The target was cell division protein ZapA from Burkholderiales.

Target sequence: MEQIDVRILDREYRLAVSPDQRERLLEAVSMVDGRMRALRDSGRVAGIDRIAVMAALQLANELLGAPAAGAGTTTTGDIIRRIRSIKEEIDAEIERQERLF

Starting antibody Fv, with heavy chain (HC) and light chain (LC) each numbered sequentially: VH: DVQLQESGPSLVKPSQTLSLTCSVTGDSVTSDYWSWIRKFPGNRLEYMGYVDPKGSTNYNPSLKSRISITRDTSKNQYYLDLNSVTTEDTATYYCANLRKGYWGQGTLVTVSA VL: DIVLTQSPATLSVTPGNSVSLSCRASQSIYHYLHWYQQKSHESPRLLIKYNDIRESGIPSRFRGRGRGTRFRLSINSVETEDFGMYFCQQDKTDNITFGGGTKLEIK

Co-folded model of the target and the binder:
């Protein structure tokens, strides 16, 4: 296992990876980074946590064979609805965690 | 609405400095990355450099010895200076924000005696 | 420098047919590849960012695909408004580079 530094939405992360999986990891980093950058630059999603969840949902939707307008594409309306649903869930979890502290 | 507008001379003599201004409206020159791109006769595009939100610059290595990009935050403008021009610098010059896809209309600069 | 090589240089097509434009990178740029359209006397227009993400307002007939060093822009059912120059661009590194372009023209 080796440790590599990668950059996603201008933040550095140190990841452990086997040498034979390094290129696949870097490809995955670029896919996540690109989706996060697109979401940030659209101005429709604020906050790195919400941007990251939305990017993960786009990728998961792609894996599940969502409508094939293009890789990782869902209409803006669909994306917004998914962000709202997950934002509500995240906000509820953050509120619960704040009460514990 | 974001608008970028190039301004400056359309004719420059060899060995002089080419100086252009990009005026930005609808966004701040300090909030993002702002670039200069040129298109040569024959449709070849060349990235020249950018200025980042902190005022730091990045230049194309082929131009590094003769390019300067600066900005004036009070006027919301950024600038291109290209020293020691030759006829090979004749091109249409664009200011652009490549991240958001904003481009100026472009200004043709001819380098000729 | 990362060299982007576009082919063909010119592509003639009858409106209604589909085309695929090629961009090859001299080294892996992962998914950091963008596509632009430029019509005569206009500024470049961003079509596709990060390989396969359409910019807002771009018709669904434009589709990007690829990874690593090989990328394609597909245009299904070419319309008369689609004729012009197409450029790929990478920003995997801070030294941003463009491809030489493909001219899409009416057959």
């Amino acid at each position: 296992m080796e440790q590599i530094d990668v950059r996603i939405l201008d933040r550095e992360y140190r990841l452990a990876v086997s040498p034979d999986q390094r290129e696949r990891l870097l490809e995955a980093v670029s896919m996540v980074d690109g989706r996060m950058r697109a979401l940030r630059d659209s101005g429709r999603v604020a906050g790195i946590d919400r941007i990251a969840v939305m990017a993960a949902l786009q990728l998961a939707n792609e894996l599940l064979g969502a409508p094939a307008a293009g890789a990782g594409t869902t209409t803006t309306g669909d994306i917004i609805r998914r962000i709202r649903s997950i934002k509500e869930e995240i906000d509820a979890e953050i509120e619960r965690q704040e009460r514990l502290f | 609405d974001v608008q970028l507008q190039e301004s400056g001379p359309s004719l420059v003599k060899p060995s002089q400095t080419l100086s252009l201004t990009c005026s930005v409206t609808g966004d701040s020159v300090t909030s993002d990355y702002w670039s200069w791109i040129r298109k040569f006769p024959g449709n070849r595009l060349e990235y020249m450099g950018y200025v980042d939100p902190k005022g730091s610059t990045n230049y194309n290595p082929s131009l590094k010895s003769r390019i300067s990009i600066t900005r004036d935050t009070s006027k919301n403008q950024y600038y291109l200076d290209l020293n020691s021009v030759t006829t090979e610098d004749t091109a249409t010059y664009y200011c652009a924000n490549l991240r958001k896809g904003y481009w100026g209309q472009g200004t043709l600069v001819t380098v000729s005696a | 420098d990362i060299v982007l090589t576009q082919s063909p240089a010119t592509l003639s097509v009858t409106p209604g047919n589909s085309v695929s434009l090629s961009c090859r990178a001299s080294q892996s740029i992962y998914h950091y590849l963008h596509w632009y359209q430029q019509k005569s006397h206009e500024s470049p227009r961003l079509l596709i960012k990060y390989n396969d993400i359409r910019e807002s307002g771009i018709p669904s007939r434009f589709r990007g695909r690829g990874r690593g060093t090989r990328f394609r822009l597909s245009i299904n059912s070419v319309e008369t408004e689609d004729f012009g120059m197409y450029f790929c661009q990478q920003d995997k590194t801070d030294n941003i580079t463009f491809g030489g372009g493909t001219k899409l023209e009416i057959k």

All structures and binding outcomes here were predicted by computation, and none came from an assay.

The first step swapped Y to F at LC position 32, and the variant was expected to be a much weaker binder than the starting design. The tyrosine had rested against target S30 and hydrogen-bonded to target D33; with phenylalanine, the complex could not be modelled reliably. The two side chains differ only by a hydroxyl, which suggested that the bond to the aspartate mattered.

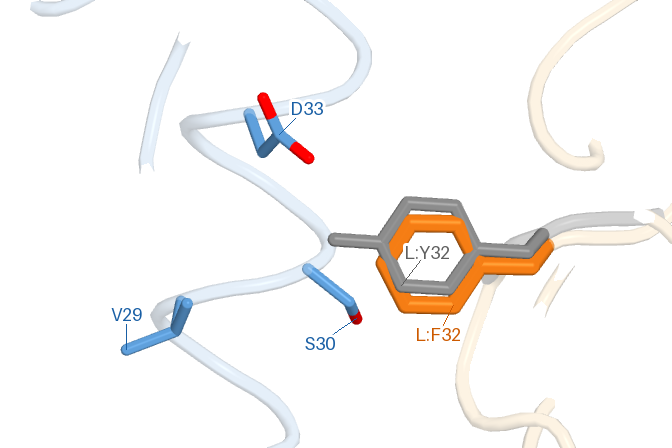
Y to F at LC position 32 on the earlier pose, with the old side chain gray, the new one orange and target V29, S30 and D33 blue. Throughout, dashed lines are the polar contacts of just the one model drawn; the text counts only contacts that most of the models share.

The next step paired Y to W at LC position 50 with I to F at LC position 53. A far weaker binder was predicted. LC Y50 had lain over target G34 and R37, and LC I53 against target R35 and A38. No dependable pose emerged. Glycine and alanine let a partner approach a helix closely, so larger rings may have lacked room, though neither swap could be blamed individually.

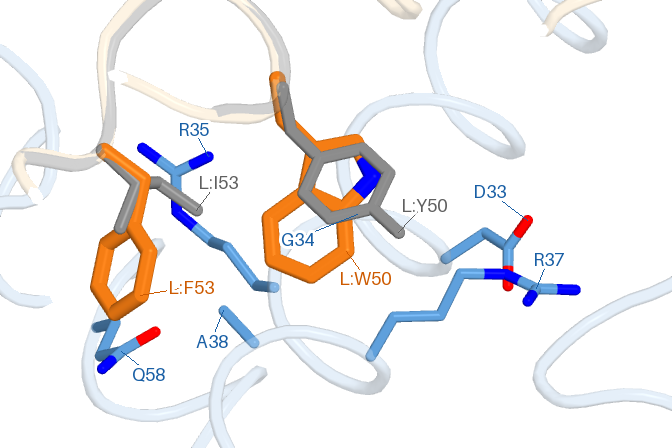
Y to W at LC position 50 and I to F at LC position 53, overlaid near target G34, R35, R37 and A38.

Swapping Y to F at LC position 30 was expected to give a weaker binder. The ring still met target L26, E27 and S30, but the hydrogen bond and packing with target E23 were gone. The hydroxyl apparently added a useful link to that carboxylate.

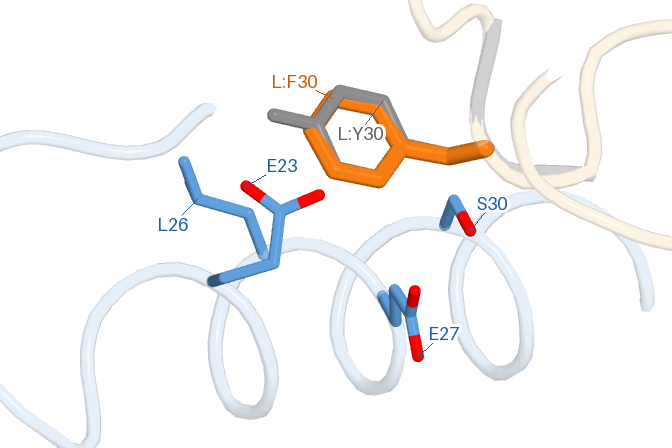
Y to F at LC position 30, beside target E23, L26, E27 and S30.

With Y to K at LC position 30, the prediction was for a much weaker binder. Lysine might seem a natural partner for target E23 and E27, yet the variant found no convincing placement. A flexible, charged chain probably could not replace the broad ring that had also covered target L26 and S30.

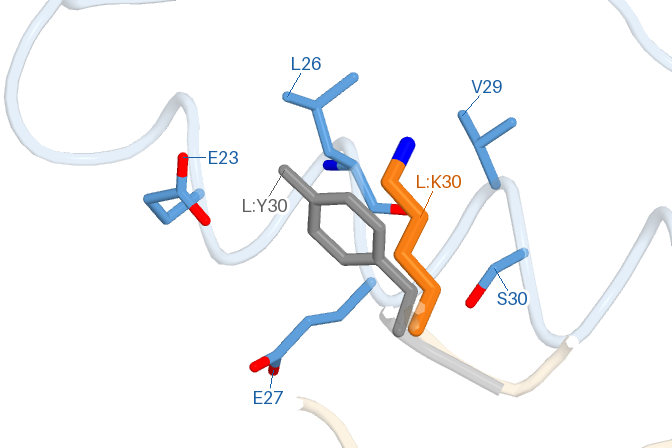
Y to K at LC position 30, overlaid near target E23, L26, E27 and S30.

Then came Y to Q at LC position 50, expected to be a far weaker binder. The ring over target G34 and R37 was removed, and the pose became uncertain. Glycine leaves the helix backbone exposed, and a polar amide may have covered that flat patch poorly.

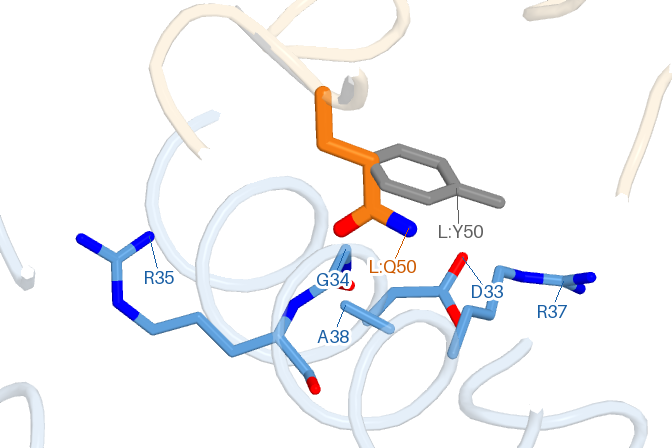
Y to Q at LC position 50, overlaid near target G34 and R37.

The swap of R to N at HC position 99 was expected to make a stronger binder, and this design replaced the start as the incumbent. The arginine had formed a salt bridge with target D41 while sitting near the like charge of target R40. Asparagine only grazed those residues. Relief from repulsion plausibly outweighed the lost bridge.

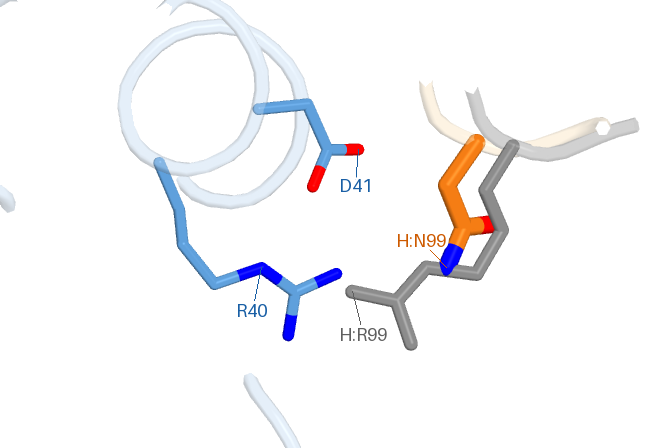
R to N at HC position 99, beside target R40 and D41.

The following step combined D to N at LC position 52 with T to N at LC position 93. Predicted binding was about the same, and neither swap was kept. LC D52 had made a salt bridge with target R35 but lay near acidic target E62. Asparagine hydrogen-bonded to target R35 without that repulsion, so gain and loss may have cancelled. LC position 93 had no lasting target contact with either residue.

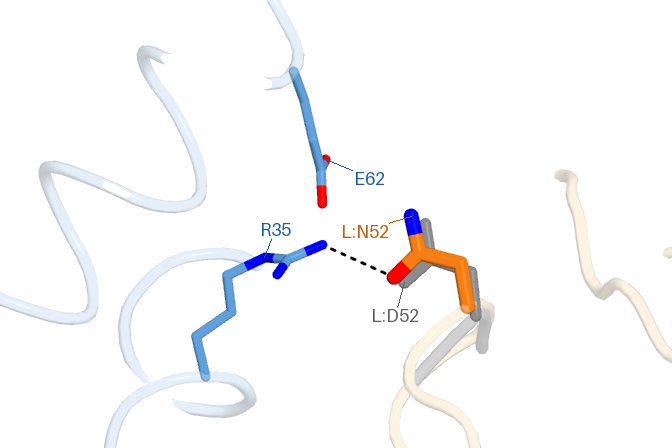
D to N at LC position 52, beside target R35 and E62.

After D to E at LC position 91, the design was expected to bind about as well as the incumbent, which stayed in place. Neither acid engaged the target steadily, in keeping with that outcome.

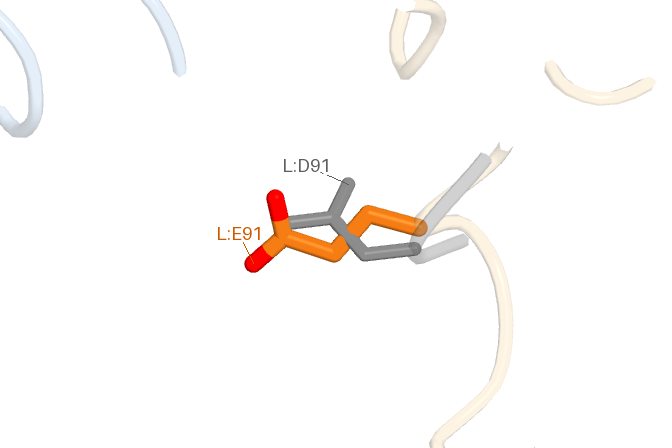
D to E at LC position 91, with no target residue near enough to draw.

H to Y at LC position 31 was tried together with Y to N at LC position 50, and a much weaker binder was expected. In the incumbent, LC H31 hydrogen-bonded to target E27 and S30, including a backbone bond with S30, and leaned on target S30 and M31. The variant had no trustworthy pose. Crowding at LC position 31 or loss of the ring over target G34 and R37 could each have been responsible.

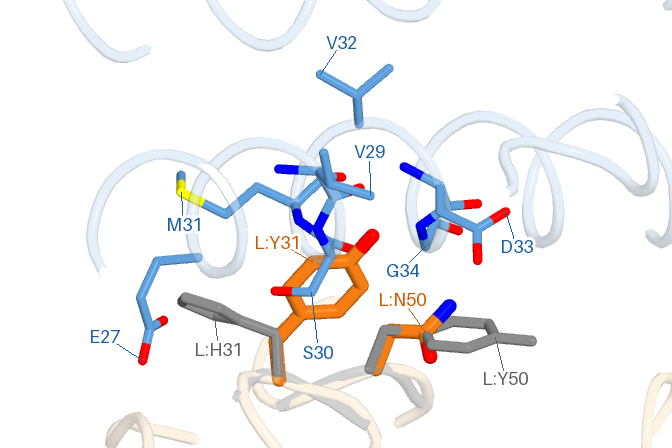
H to Y at LC position 31 and Y to N at LC position 50, overlaid near target E27, S30, M31 and G34.

Y to W at LC position 32 was predicted to yield a far weaker binder. The contacts of tyrosine with target S30 and D33 gave way to an unresolved complex. Tryptophan can donate a hydrogen bond, but from a bulkier ring and at a different angle. Taken with the phenylalanine result, this pointed to a need for a precisely placed hydroxyl.

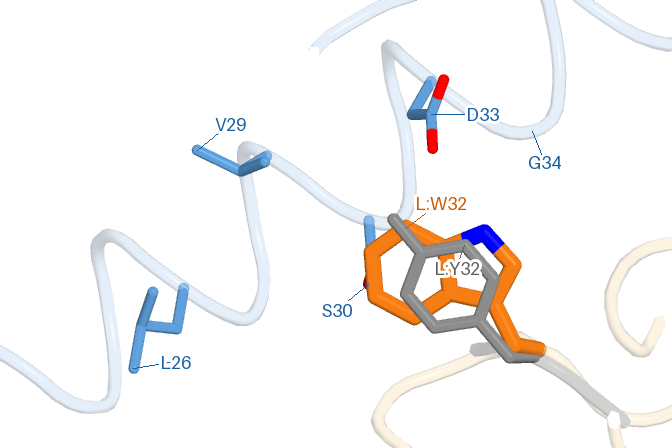
Y to W at LC position 32, overlaid near target V29, S30 and D33.

The next swap, Y to F at LC position 50, was expected to produce a much weaker binder. No reliable arrangement was found. The tyrosine had touched target G34 and R37 without an identified hydrogen bond, so its contacts did not explain the cost of removing the hydroxyl.

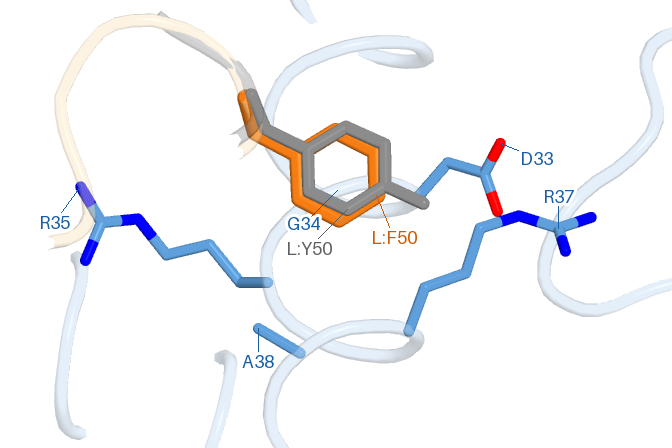
Y to F at LC position 50, overlaid near target G34 and R37.

Another step joined H to Q at LC position 31 with Y to F at LC position 50. This design was expected to be a stronger binder and became the incumbent. LC Q31 retained the hydrogen bond to target E27, the backbone bond with target S30 and the packing against target S30 and M31, losing only histidine's other bond to S30. LC F50 covered target G34 and R37 as tyrosine had.

Only glutamine distinguished this variant from the previous one, so it was what made LC F50 acceptable. Its flexibility may have let the neighbouring loops settle together, although the contacts showed no clear mechanism. Glutamine was never tested alongside LC Y50.

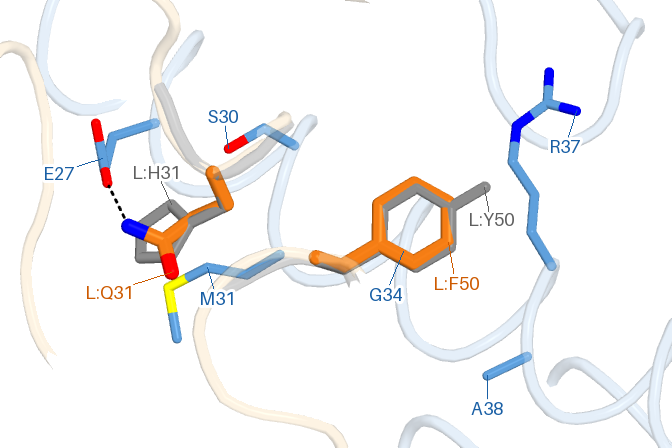
H to Q at LC position 31 and Y to F at LC position 50, beside target E27, S30, M31, G34 and R37.

With K to G at LC position 49, a far weaker binder than the new incumbent was expected. This framework lysine had rested on target A38, and without it the model gave no secure pose. Glycine both removed that contact and may have loosened the backbone leading into LC F50.

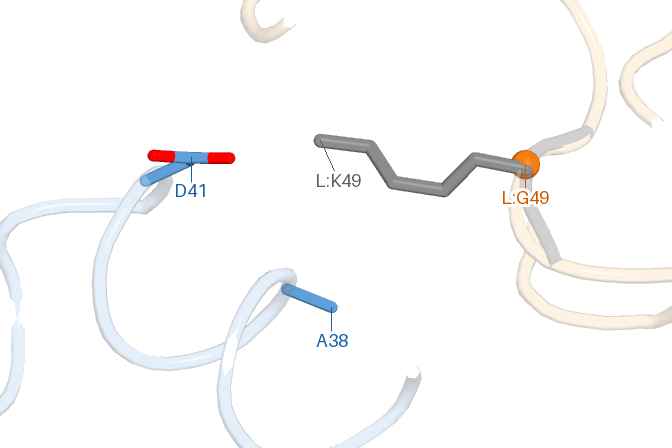
K to G at LC position 49, overlaid near target A38 and D41.

F to M at LC position 50 was expected to make a weaker binder. Methionine still lay against target G34 and R37, and contacts appeared elsewhere: LC Y32 met target R37, LC I53 met target G34, and LC K49 formed a salt bridge with target D41. These additions did not compensate, perhaps because a rigid, flat ring fitted the glycine patch better than a flexible chain.

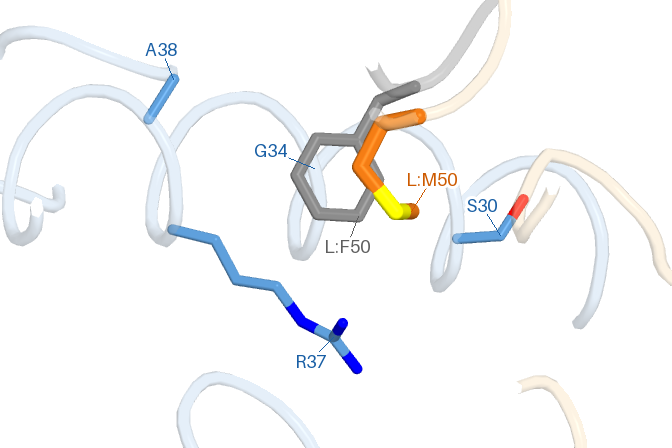
F to M at LC position 50, beside target G34, R37 and A38.

Y to K at LC position 30 was then combined with Q to H at LC position 31, and the prediction was a much weaker binder. The incumbent's LC Y30 had engaged target E23, L26 and E27, and its LC Q31 target E27, S30 and M31; the variant could not be placed with confidence. Both LC K30 and the pairing of LC H31 with F50 had fared badly before, so either could have accounted for the loss.

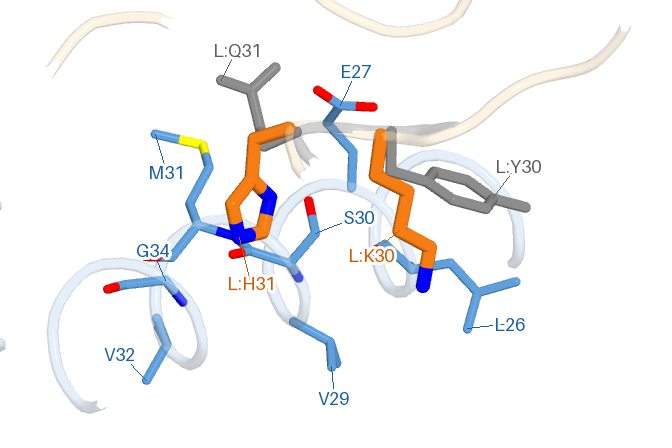
Y to K at LC position 30 and Q to H at LC position 31, overlaid near target L26, E27, S30 and M31.

D to E at LC position 91 was tried again, now with LC Q31 and F50 present. It was expected to give a stronger binder and was carried forward. Where aspartate had made no steady contact, glutamate formed a salt bridge with target R37, and LC K49 gained one with target D41. The extra methylene presumably supplied the reach. Since the same swap had been neutral earlier, its value seemed to depend on the changes at LC positions 31 and 50.

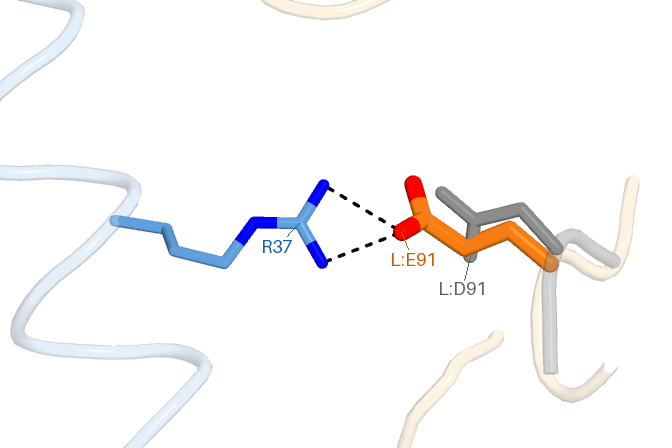
D to E at LC position 91, beside target R37.

Swapping N to I at HC position 99 was expected to leave a far weaker binder. In the incumbent, the asparagine hydrogen-bonded to target R37, whereas isoleucine only brushed target R37 and D41. The bridge from LC K49 to target D41 also vanished. So did the like-charge approaches of HC D32 to target D41 and LC D52 to target E62, evidently without offsetting the damage. A branched hydrocarbon probably suited this charged patch poorly.

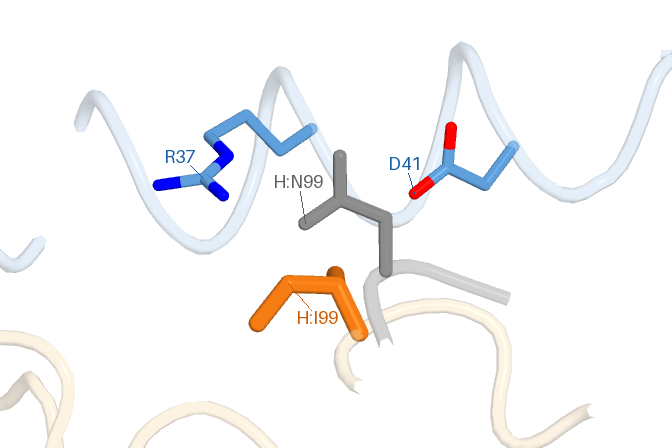
N to I at HC position 99, with the old binder overlaid on the new pose near target R37 and D41.

The best design overall carried R to N at HC position 99, H to Q at LC position 31, Y to F at LC position 50 and D to E at LC position 91. It was expected to be a much stronger binder than the start, and its interface was modelled with confidence.

Final sequence: VH: DVQLQESGPSLVKPSQTLSLTCSVTGDSVTSDYWSWIRKFPGNRLEYMGYVDPKGSTNYNPSLKSRISITRDTSKNQYYLDLNSVTTEDTATYYCANLNKGYWGQGTLVTVSA VL: DIVLTQSPATLSVTPGNSVSLSCRASQSIYQYLHWYQQKSHESPRLLIKFNDIRESGIPSRFRGRGRGTRFRLSINSVETEDFGMYFCQQEKTDNITFGGGTKLEIK

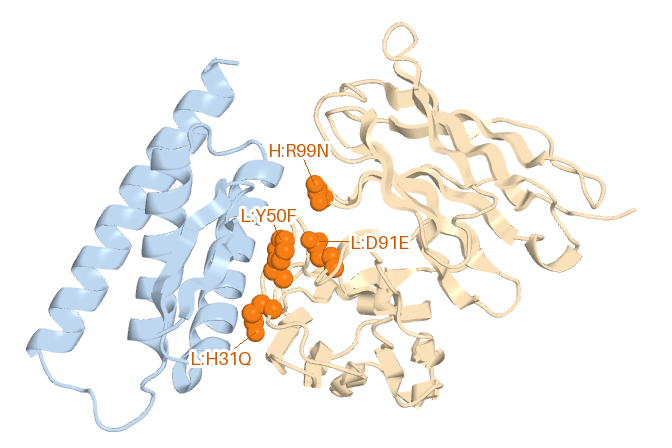
The final complex, with the target pale blue, the binder pale orange and side chains that differ from the start as orange spheres.

The predictions favored a binder that followed the target helix from E23 to D41, mainly through its LC. They favored tyrosines at LC positions 30 and 32, with rings against the helix and hydroxyls reaching target E23 and D33. Over target G34 and R37 they preferred a six-membered aromatic ring at LC position 50, with phenylalanine succeeding only alongside LC Q31. Around target R37, A38 and D41 they favored the longer acid at LC position 91, a retained lysine at LC position 49 and a small, neutral, polar residue at HC position 99. LC position 52 appeared to accept either an acid or an amide opposite target R35.

The predictions disfavored removing the hydroxyls at LC positions 30 and 32, and likewise lysine at LC position 30, tryptophan at LC position 32, glycine at LC position 49, nonaromatic residues at LC position 50, and arginine or isoleucine at HC position 99. They also favored judging swaps in combination, since both LC F50 and LC E91 fared differently once other residues had changed.